Biochemist: A phenylalanine stands out on one helix of our target, a response regulator from Alphaproteobacteria. The target sequence is: MVFGKKKRRIVRVLIVEDEPLVAFDAEHYLTEEGFTVVATTDSVGEAIGHIIAAEKPDIVLVDLGLRDGNGADVAHAACAENIPVLIVSGRDPGEIQAIGLGCLTKPYKQRDLLAAIDICEALGEGKMPKRLPPGLRLFQSAAQ

The starting design is a 63-residue minibinder: SRRRRVMESLREFFDRLSPEQKRRLLEEFRKYLAGDPESEEALREIFREFGAEELFEEFLEVR

Co-folded model of the target and the binder:
């Protein structure tokens, strides 16, 4: 029996989300898909701690609307460390908060989250996606 | 704050669930995210079954 092997460069995922069931669902699904979820947190300080650690996440999924802090600070910290950022938010951040590679609008289907992460990996390899899943918008700044 | 305490309680509650219980809860939550109008009551019933209905009601108040 041959198991399907996923040869991904993005494996370690940091989830920054203050809706616990949204965070738990993403963590559970991504773990089943073979990712390592290094943490799920709603704390800006904890998230930044993972970003600046010796063993960093390969991608940060961050909600800009964190209640106790500023998700933008997390996104900026990740960008400063050259870690891909995918914004996951209930609404499009607009041009002012278009930090990282793109935004996946909540609610999203699990397969669209997976596709968004795979697109982030492809962008890091200099590849342009042919199609985007529903709810994913790539930022103009990320094309650079 | 009250919201943070509720969210911490939800994480502790979720962490105590068996893998099958987690799948069952998350399956109903995914319906909730998709806008299924019956999902809130279905979630309440799951929390009630696990002895945590009060925790679910607190979540609804602070979400």
């Amino acid at each position: 029996m041959v198991f399907g092997k996923k040869k991904r460069r993005i494996v370690r995922v940091l989830i920054v989300e203050d809706e616990p069931l949204v965070a738990f669902d993403a963590e559970h699904y991504l773990t089943e898909e073979g990712f390592t979820v290094v943490a799920t947190t709603d704390s800006v300080g904890e998230a930044i701690g993972h970003i600046i650690a010796a063993e960093k996440p390969d991608i940060v999924l961050v909600d800009l609307g964190l209640r106790d802090g500023n998700g933008a600070d997390v996104a900026h910290a990740a960008c400063a460390e050259n870690i891909p950022v995918l914004i996951v938010s209930g609404r499009d951040p607009g041009e002012i908060q278009a930090i990282g590679l793109g935004c996946l609008t909540k609610p999203y289907k699990q397969r669209d989250l997976l596709a968004a992460i795979d697109i982030c990996e492809a962008l890091g390899e200099g590849k342009m996606p042919k199609r985007l899943p529903p709810g994913l918008r790539l930022f103009q700044s990320a094309a650079q | 704050s009250r919201r943070r305490r509720v969210m911490e309680s939800l994480r502790e509650f979720f962490d105590r669930l068996s893998p099958e219980q987690k799948r069952r809860l998350l399956e109903e939550f995914r319906k909730y995210l998709a806008g299924d109008p019956e999902s809130e009551e279905a979630l309440r019933e799951i929390f009630r079954e696990f002895g945590a209905e009060e925790l679910f009601e607190e979540f609804l108040e602070v979400r």

How does it sit against the surface around target Phe24?

Structural biologist: It has no reliable placement to begin with. Every structure and binding effect we discuss is computed rather than measured.

Biochemist: What happens with the binder mutations Leu26→Gly + Phe29→Tyr?

Structural biologist: They are predicted to boost binding greatly, and this variant becomes the current lead. Both lie in binder helix 2. Tyr29 hydrogen-bonds to target Glu19 and rests on target Leu21 and Val22, while Gly26 just grazes target Asp25. The added hydroxyl may anchor the helix, and removing the leucine may let it approach, but their effects cannot be separated.

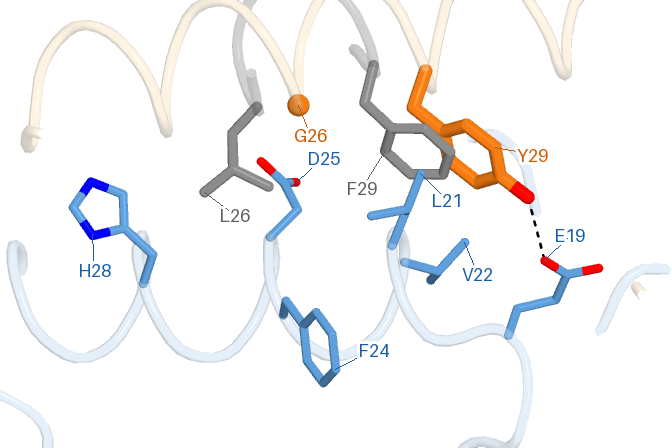
Leu26→Gly + Phe29→Tyr, with old side chains in gray, new in orange, and target Glu19, Leu21, Val22, Phe24, Asp25 and His28 in blue. Throughout, dashed lines are the polar contacts of just the one model drawn; the description keeps to bonds found in a majority of the models.

Biochemist: Building on that, what about Leu33→Tyr + Ala34→Pro?

Structural biologist: The calculation strongly disfavors it. Both original helix 2 residues brush target Pro107, and neither replacement keeps a steady contact. Proline may distort the helix. Elsewhere, binder Arg4 loses its salt bridge to target Asp42, and binder Arg63 loses its links to target Glu19 and Arg67.

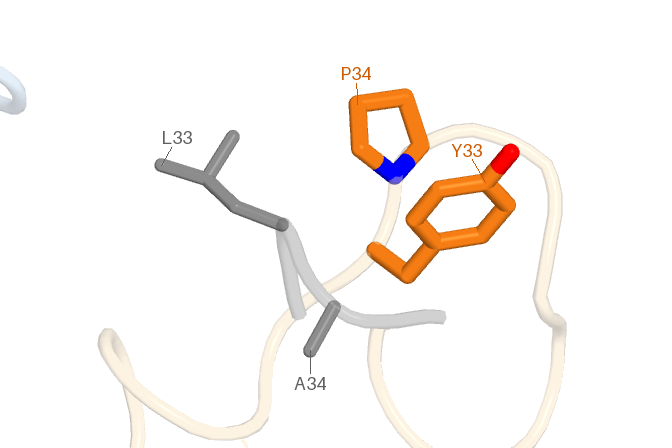
Leu33→Tyr + Ala34→Pro, with the old binder overlaid on the new pose and no target residue near enough to draw.

Biochemist: And Arg3→Leu + Arg23→Glu?

Structural biologist: That is expected to be a much weaker binder. In binder helix 1, Arg3 hydrogen-bonds to the backbone of target Asp18, where leucine offers only packing. In helix 2, Glu23 gives up the arginine's salt bridge to target Glu32, and the whole binder shifts. Losing positive charge probably suits this acidic surface poorly.

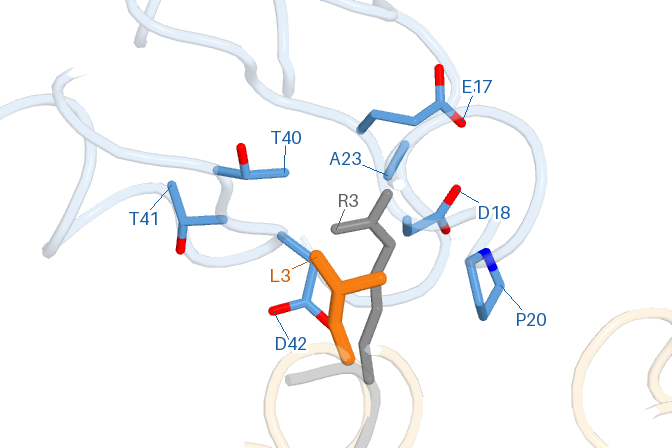
Arg3→Leu near target Asp18, Pro20, Thr40 and Asp42, with the old binder overlaid on the new pose.

Biochemist: How does Arg4→Ala + Leu33→Ile fare?

Structural biologist: It is predicted to diminish binding. Binder Ile33 sits more fully against target Pro107 than leucine does, but alanine in helix 1 cannot replace the salt bridge from Arg4 to target Asp42. That loss plausibly outweighs the added packing.

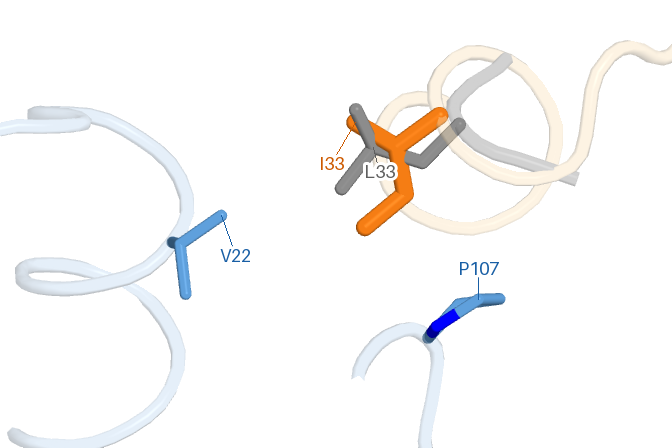
Leu33→Ile beside target Val22 and Pro107.

Biochemist: What comes of Arg30→Phe + Arg63→His?

Structural biologist: The pair is predicted to be highly deleterious. Arg30, in binder helix 2, pairs with target Asp25 and leans on target Gln110; phenylalanine instead meets target Val22 and Pro107. At the binder's tail, histidine trades the salt bridge to target Glu19 for a hydrogen bond and drops the backbone hydrogen bond to target Arg67. The new contacts seem a poor exchange for charge pairs.

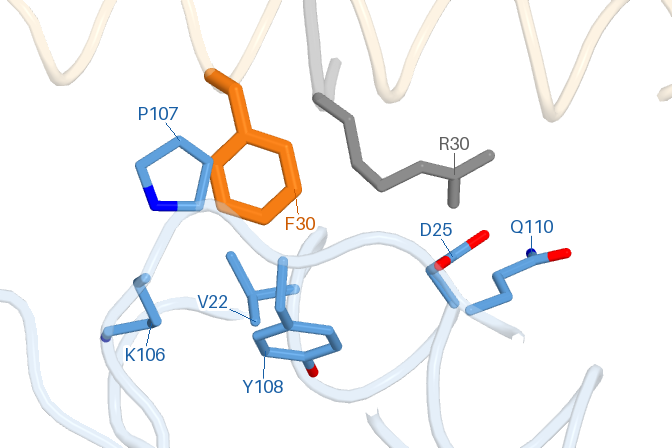
Arg30→Phe among target Val22, Asp25, Pro107 and Gln110.

Biochemist: What about Arg4→Ile + Leu10→Met, both in helix 1?

Structural biologist: This is heavily disfavored by the calculation. In the current lead, Arg4 pairs with target Asp42 and Leu10 lies against target Pro20. The variant cannot be placed reliably, so the missing charge is only a possible cause.

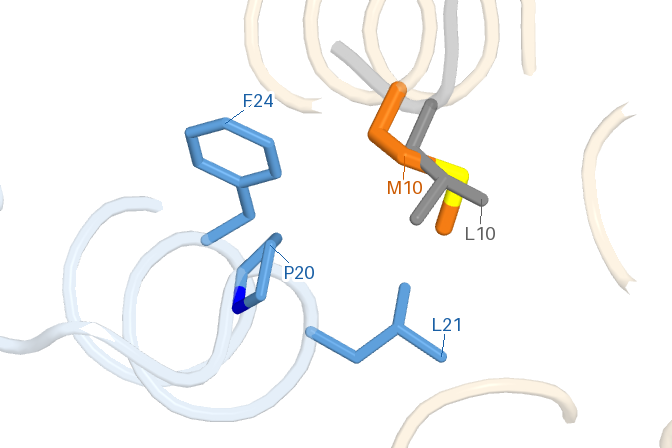
Leu10→Met with target Pro20, Leu21 and Phe24.

Biochemist: And Ala34→Asp + Ser39→Ala?

Structural biologist: A far weaker binder is expected, with no dependable docking. Binder Ala34 only skims target Pro107, and Ser39 in binder helix 3 has no steady partner, so the contacts don't explain it. An extra acid might be repelled by this surface.

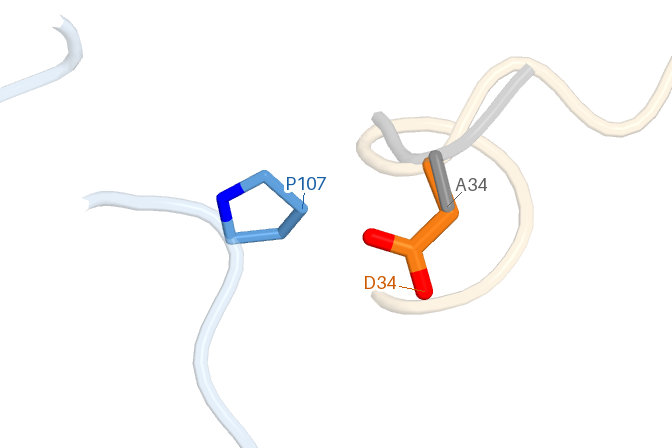
Ala34→Asp near target Pro107, with the variant overlaid on the earlier pose.

Biochemist: What does Arg11→Lys + Val62→Ser do?

Structural biologist: It is predicted to be deleterious, though the local contacts don't show why. Lys11 in binder helix 1 keeps both the packing against target Phe24 and the salt bridge to target Glu27. Ser62 in helix 4 turns a glancing contact with target Arg67 into a backbone hydrogen bond. The cost may lie elsewhere, as binder Arg4, Arg30 and Arg63 each lose an interaction.

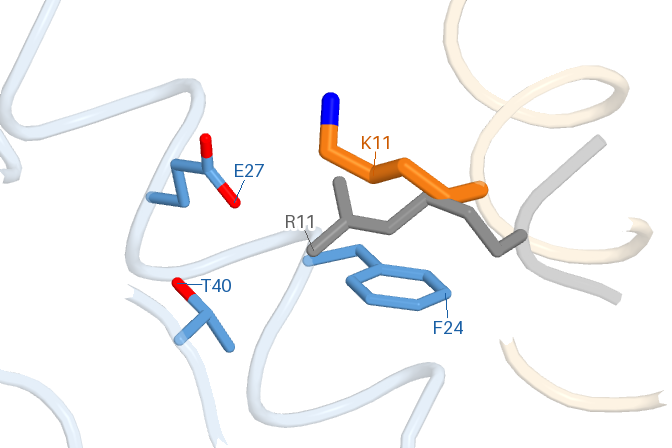
Arg11→Lys beside target Phe24, Glu27 and Thr40.

Biochemist: How about Arg3→Tyr + Gly26→Asn?

Structural biologist: Binding is predicted to diminish sharply, and the binder's position becomes uncertain. The mutations remove the arginine that reaches target Asp18 and add a side chain where glycine lies near target Asp25. Either a lost hydrogen bond or crowding could be responsible.

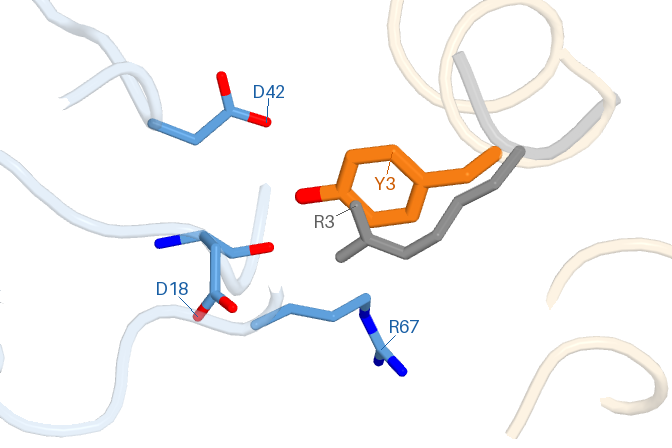
Arg3→Tyr near target Asp18, Asp42 and Arg67, with the variant overlaid on the earlier pose.

Biochemist: And Arg3→Lys + Arg30→Val?

Structural biologist: The calculation strongly disfavors this too, and finds no trustworthy arrangement. Lysine keeps the charge but may not reproduce arginine's hydrogen bond to target Asp18. Valine, short and nonpolar, cannot form a salt bridge with target Asp25.

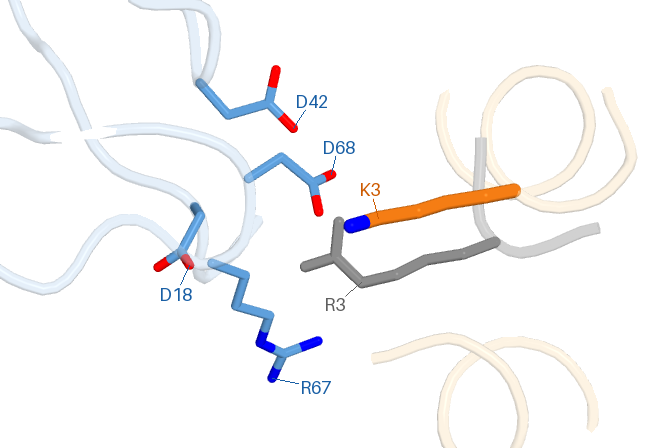
Arg3→Lys with target Asp18, Asp42, Arg67 and Asp68.

Biochemist: What is the prediction for Arg23→Lys + Arg30→Gly?

Structural biologist: It is expected to be a much weaker binder, with no settled placement. These arginines tie binder helix 2 to target Glu32 and Asp25. Lysine could in principle preserve the first link, but glycine removes the second and may loosen the helix.

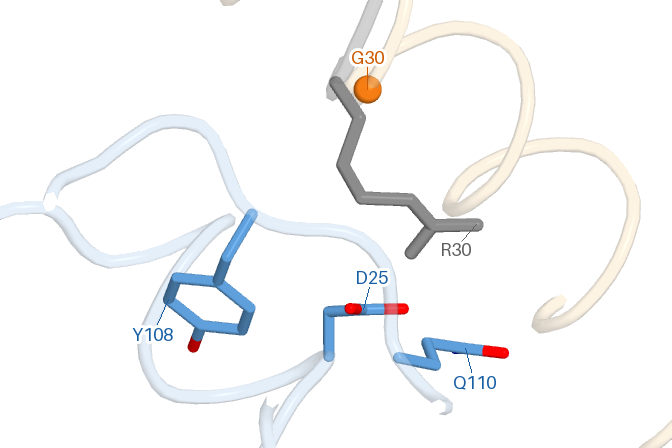
Arg30→Gly near target Asp25, Tyr108 and Gln110, with the variant overlaid on the earlier pose.

Biochemist: And for Arg11→Lys + Lys22→Glu?

Structural biologist: That is predicted to be severely deleterious, and the complex is poorly defined. Lys22 in binder helix 2 normally rests against target His28. Since binder Lys11 keeps its contacts in the earlier variant, I suspect the charge reversal, although nothing isolates it.

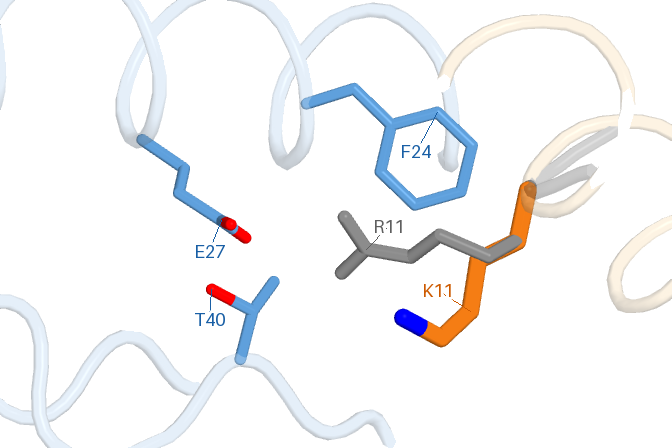
Arg11→Lys near target Phe24, Glu27 and Thr40, with the variant overlaid on the earlier pose.

Biochemist: What happens with Arg3→Asp + Leu10→Trp?

Structural biologist: It is disfavored by the calculation. Binder Asp3 replaces a like-charge encounter with target Arg67 by a salt bridge, and Trp10 extends the packing from target Pro20 to target Leu21 and Phe24. However, binder Arg4 parts from target Asp42, and binder Tyr29 loses its hydrogen bond to target Glu19. The local gains appear to cost more elsewhere.

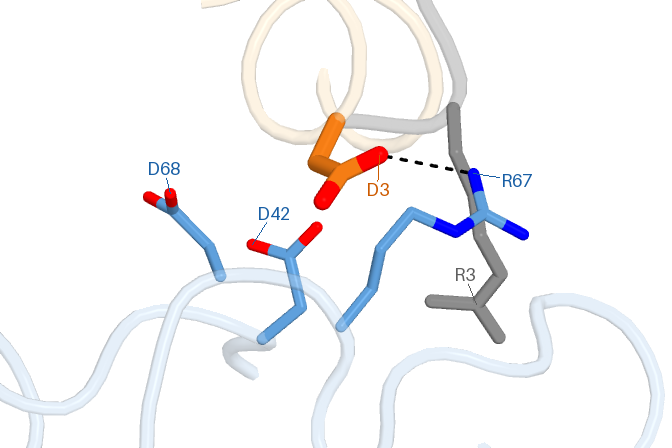
Arg3→Asp near target Asp42, Arg67 and Asp68, with the old binder overlaid on the new pose.

Biochemist: How does Val6→Ile + Phe14→Tyr fare?

Structural biologist: It is predicted to be beneficial and becomes the current lead. Both are in binder helix 1, where position 6 has no steady target contact before or after. Phe14 touches target Phe24 and His28; tyrosine stays against the former and adds a hydrogen bond to its backbone. Binder Val62 also gains a backbone hydrogen bond to target Arg67. The hydroxyl is a plausible cause, but isoleucine may contribute within the binder.

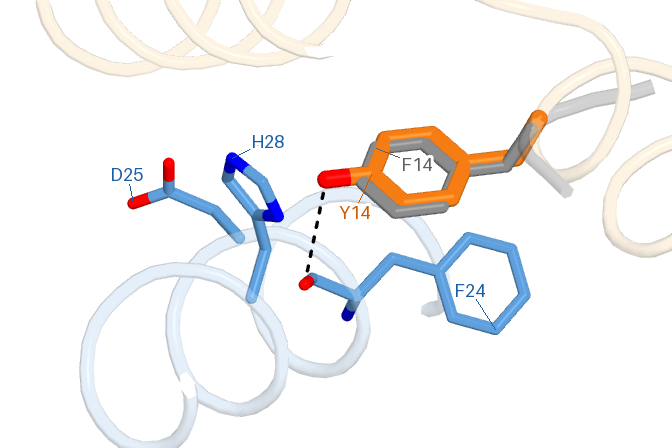
Phe14→Tyr beside target Phe24, Asp25 and His28.

Biochemist: From there, what about Arg11→Val + Arg30→Ser?

Structural biologist: This is predicted to diminish binding greatly, leaving no credible docking. The arginines pair with target Glu27 and Asp25, so short, uncharged replacements probably release both binder helices from the target helix.

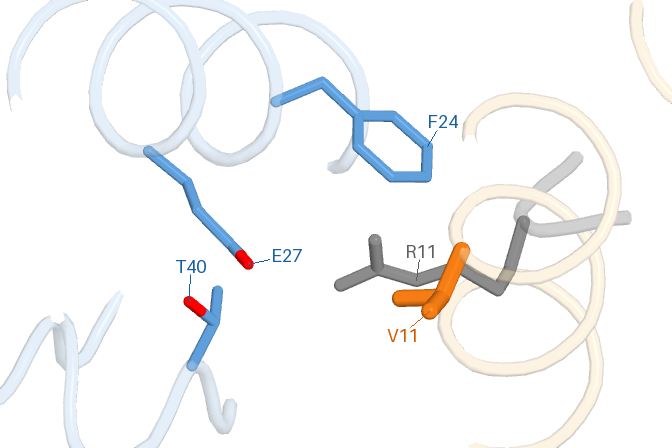
Arg11→Val with target Phe24, Glu27 and Thr40.

Biochemist: And Leu10→Phe + Ala34→Gly?

Structural biologist: It is predicted to be roughly neutral, so the current lead stays. Binder Phe10 reaches beyond target Pro20 to target Leu21 and Phe24, while Gly34 brushes target Pro107 as alanine does. Either the extra packing adds little, or glycine's flexibility offsets it.

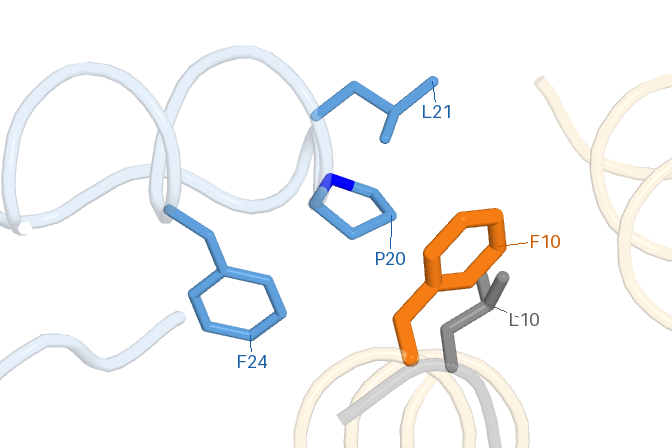
Leu10→Phe beside target Pro20, Leu21 and Phe24.

Biochemist: What does Gly26→Asn + Tyr29→Arg do?

Structural biologist: It is strongly disfavored by the calculation. Binder Arg29 forms a salt bridge with target Asp25 but abandons the tyrosine's hydrogen bond to target Glu19, and position 26 now grazes target His28 instead of Asp25. The binder shifts, its Arg4 switching from target Asp42 to Glu46 and its Tyr14 losing the hydrogen bond. The new charge pairs apparently cannot compensate for that rearrangement.

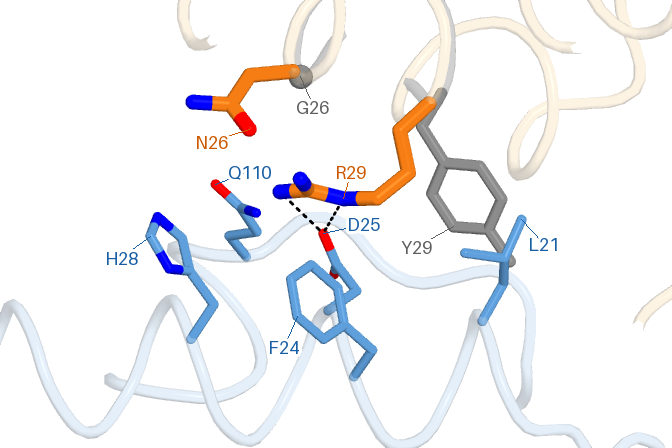
Gly26→Asn + Tyr29→Arg near target Leu21, Phe24, Asp25 and His28, with the old binder overlaid on the new pose.

Biochemist: Which design comes out best overall?

Structural biologist: The one carrying Val6→Ile + Phe14→Tyr + Leu26→Gly + Phe29→Tyr. Its interface is confidently modelled, and it is expected to be a far stronger binder than the start. Its sequence is: SRRRRIMESLREFYDRLSPEQKRRLGEEYRKYLAGDPESEEALREIFREFGAEELFEEFLEVR

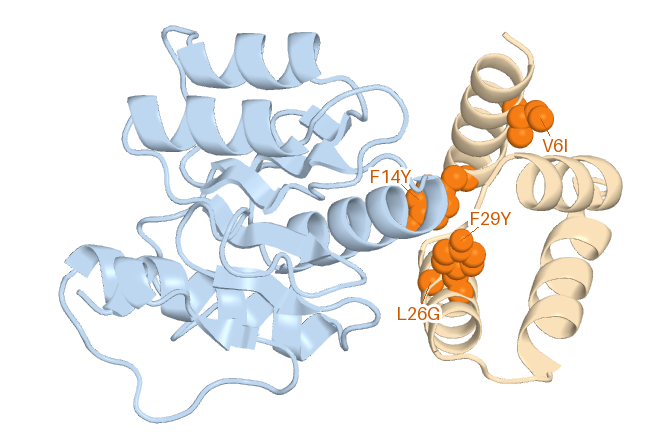
The final complex, with the target in pale blue, the binder in pale orange and side chains that differ from the start as orange spheres.

Biochemist: So what does this target want from a binder?

Structural biologist: The predictions favor a nonpolar center surrounded by arginines. Binder Met7, Leu10 and Phe59 cover target Pro20, with Phe59 also on target Leu21, while binder Leu33 meets target Pro107 and binder Lys22 meets target His28. Tyrosines at binder positions 14 and 29 combine ring packing with hydrogen bonds, to the target's Phe24 backbone and Glu19 respectively. Glycine seems to suit binder position 26, though it never changes alone.

Around that center, binder Arg4, Arg11, Arg30 and Arg63 pair with target Asp42, Glu27, Asp25 and Glu19. Binder Arg3 reaches the backbone of target Asp18, and the binder's last two residues make backbone hydrogen bonds to target Arg67.

Because the mutations come in pairs, individual roles remain inferences. Still, the predictions disfavor every variant that replaces one of those arginines, even with lysine, as well as those that add an acid or put proline in helix 2. Extra bulk at binder position 10 brings no clear predicted gain. What they favor is adding hydrogen bonds while keeping the surrounding salt bridges intact.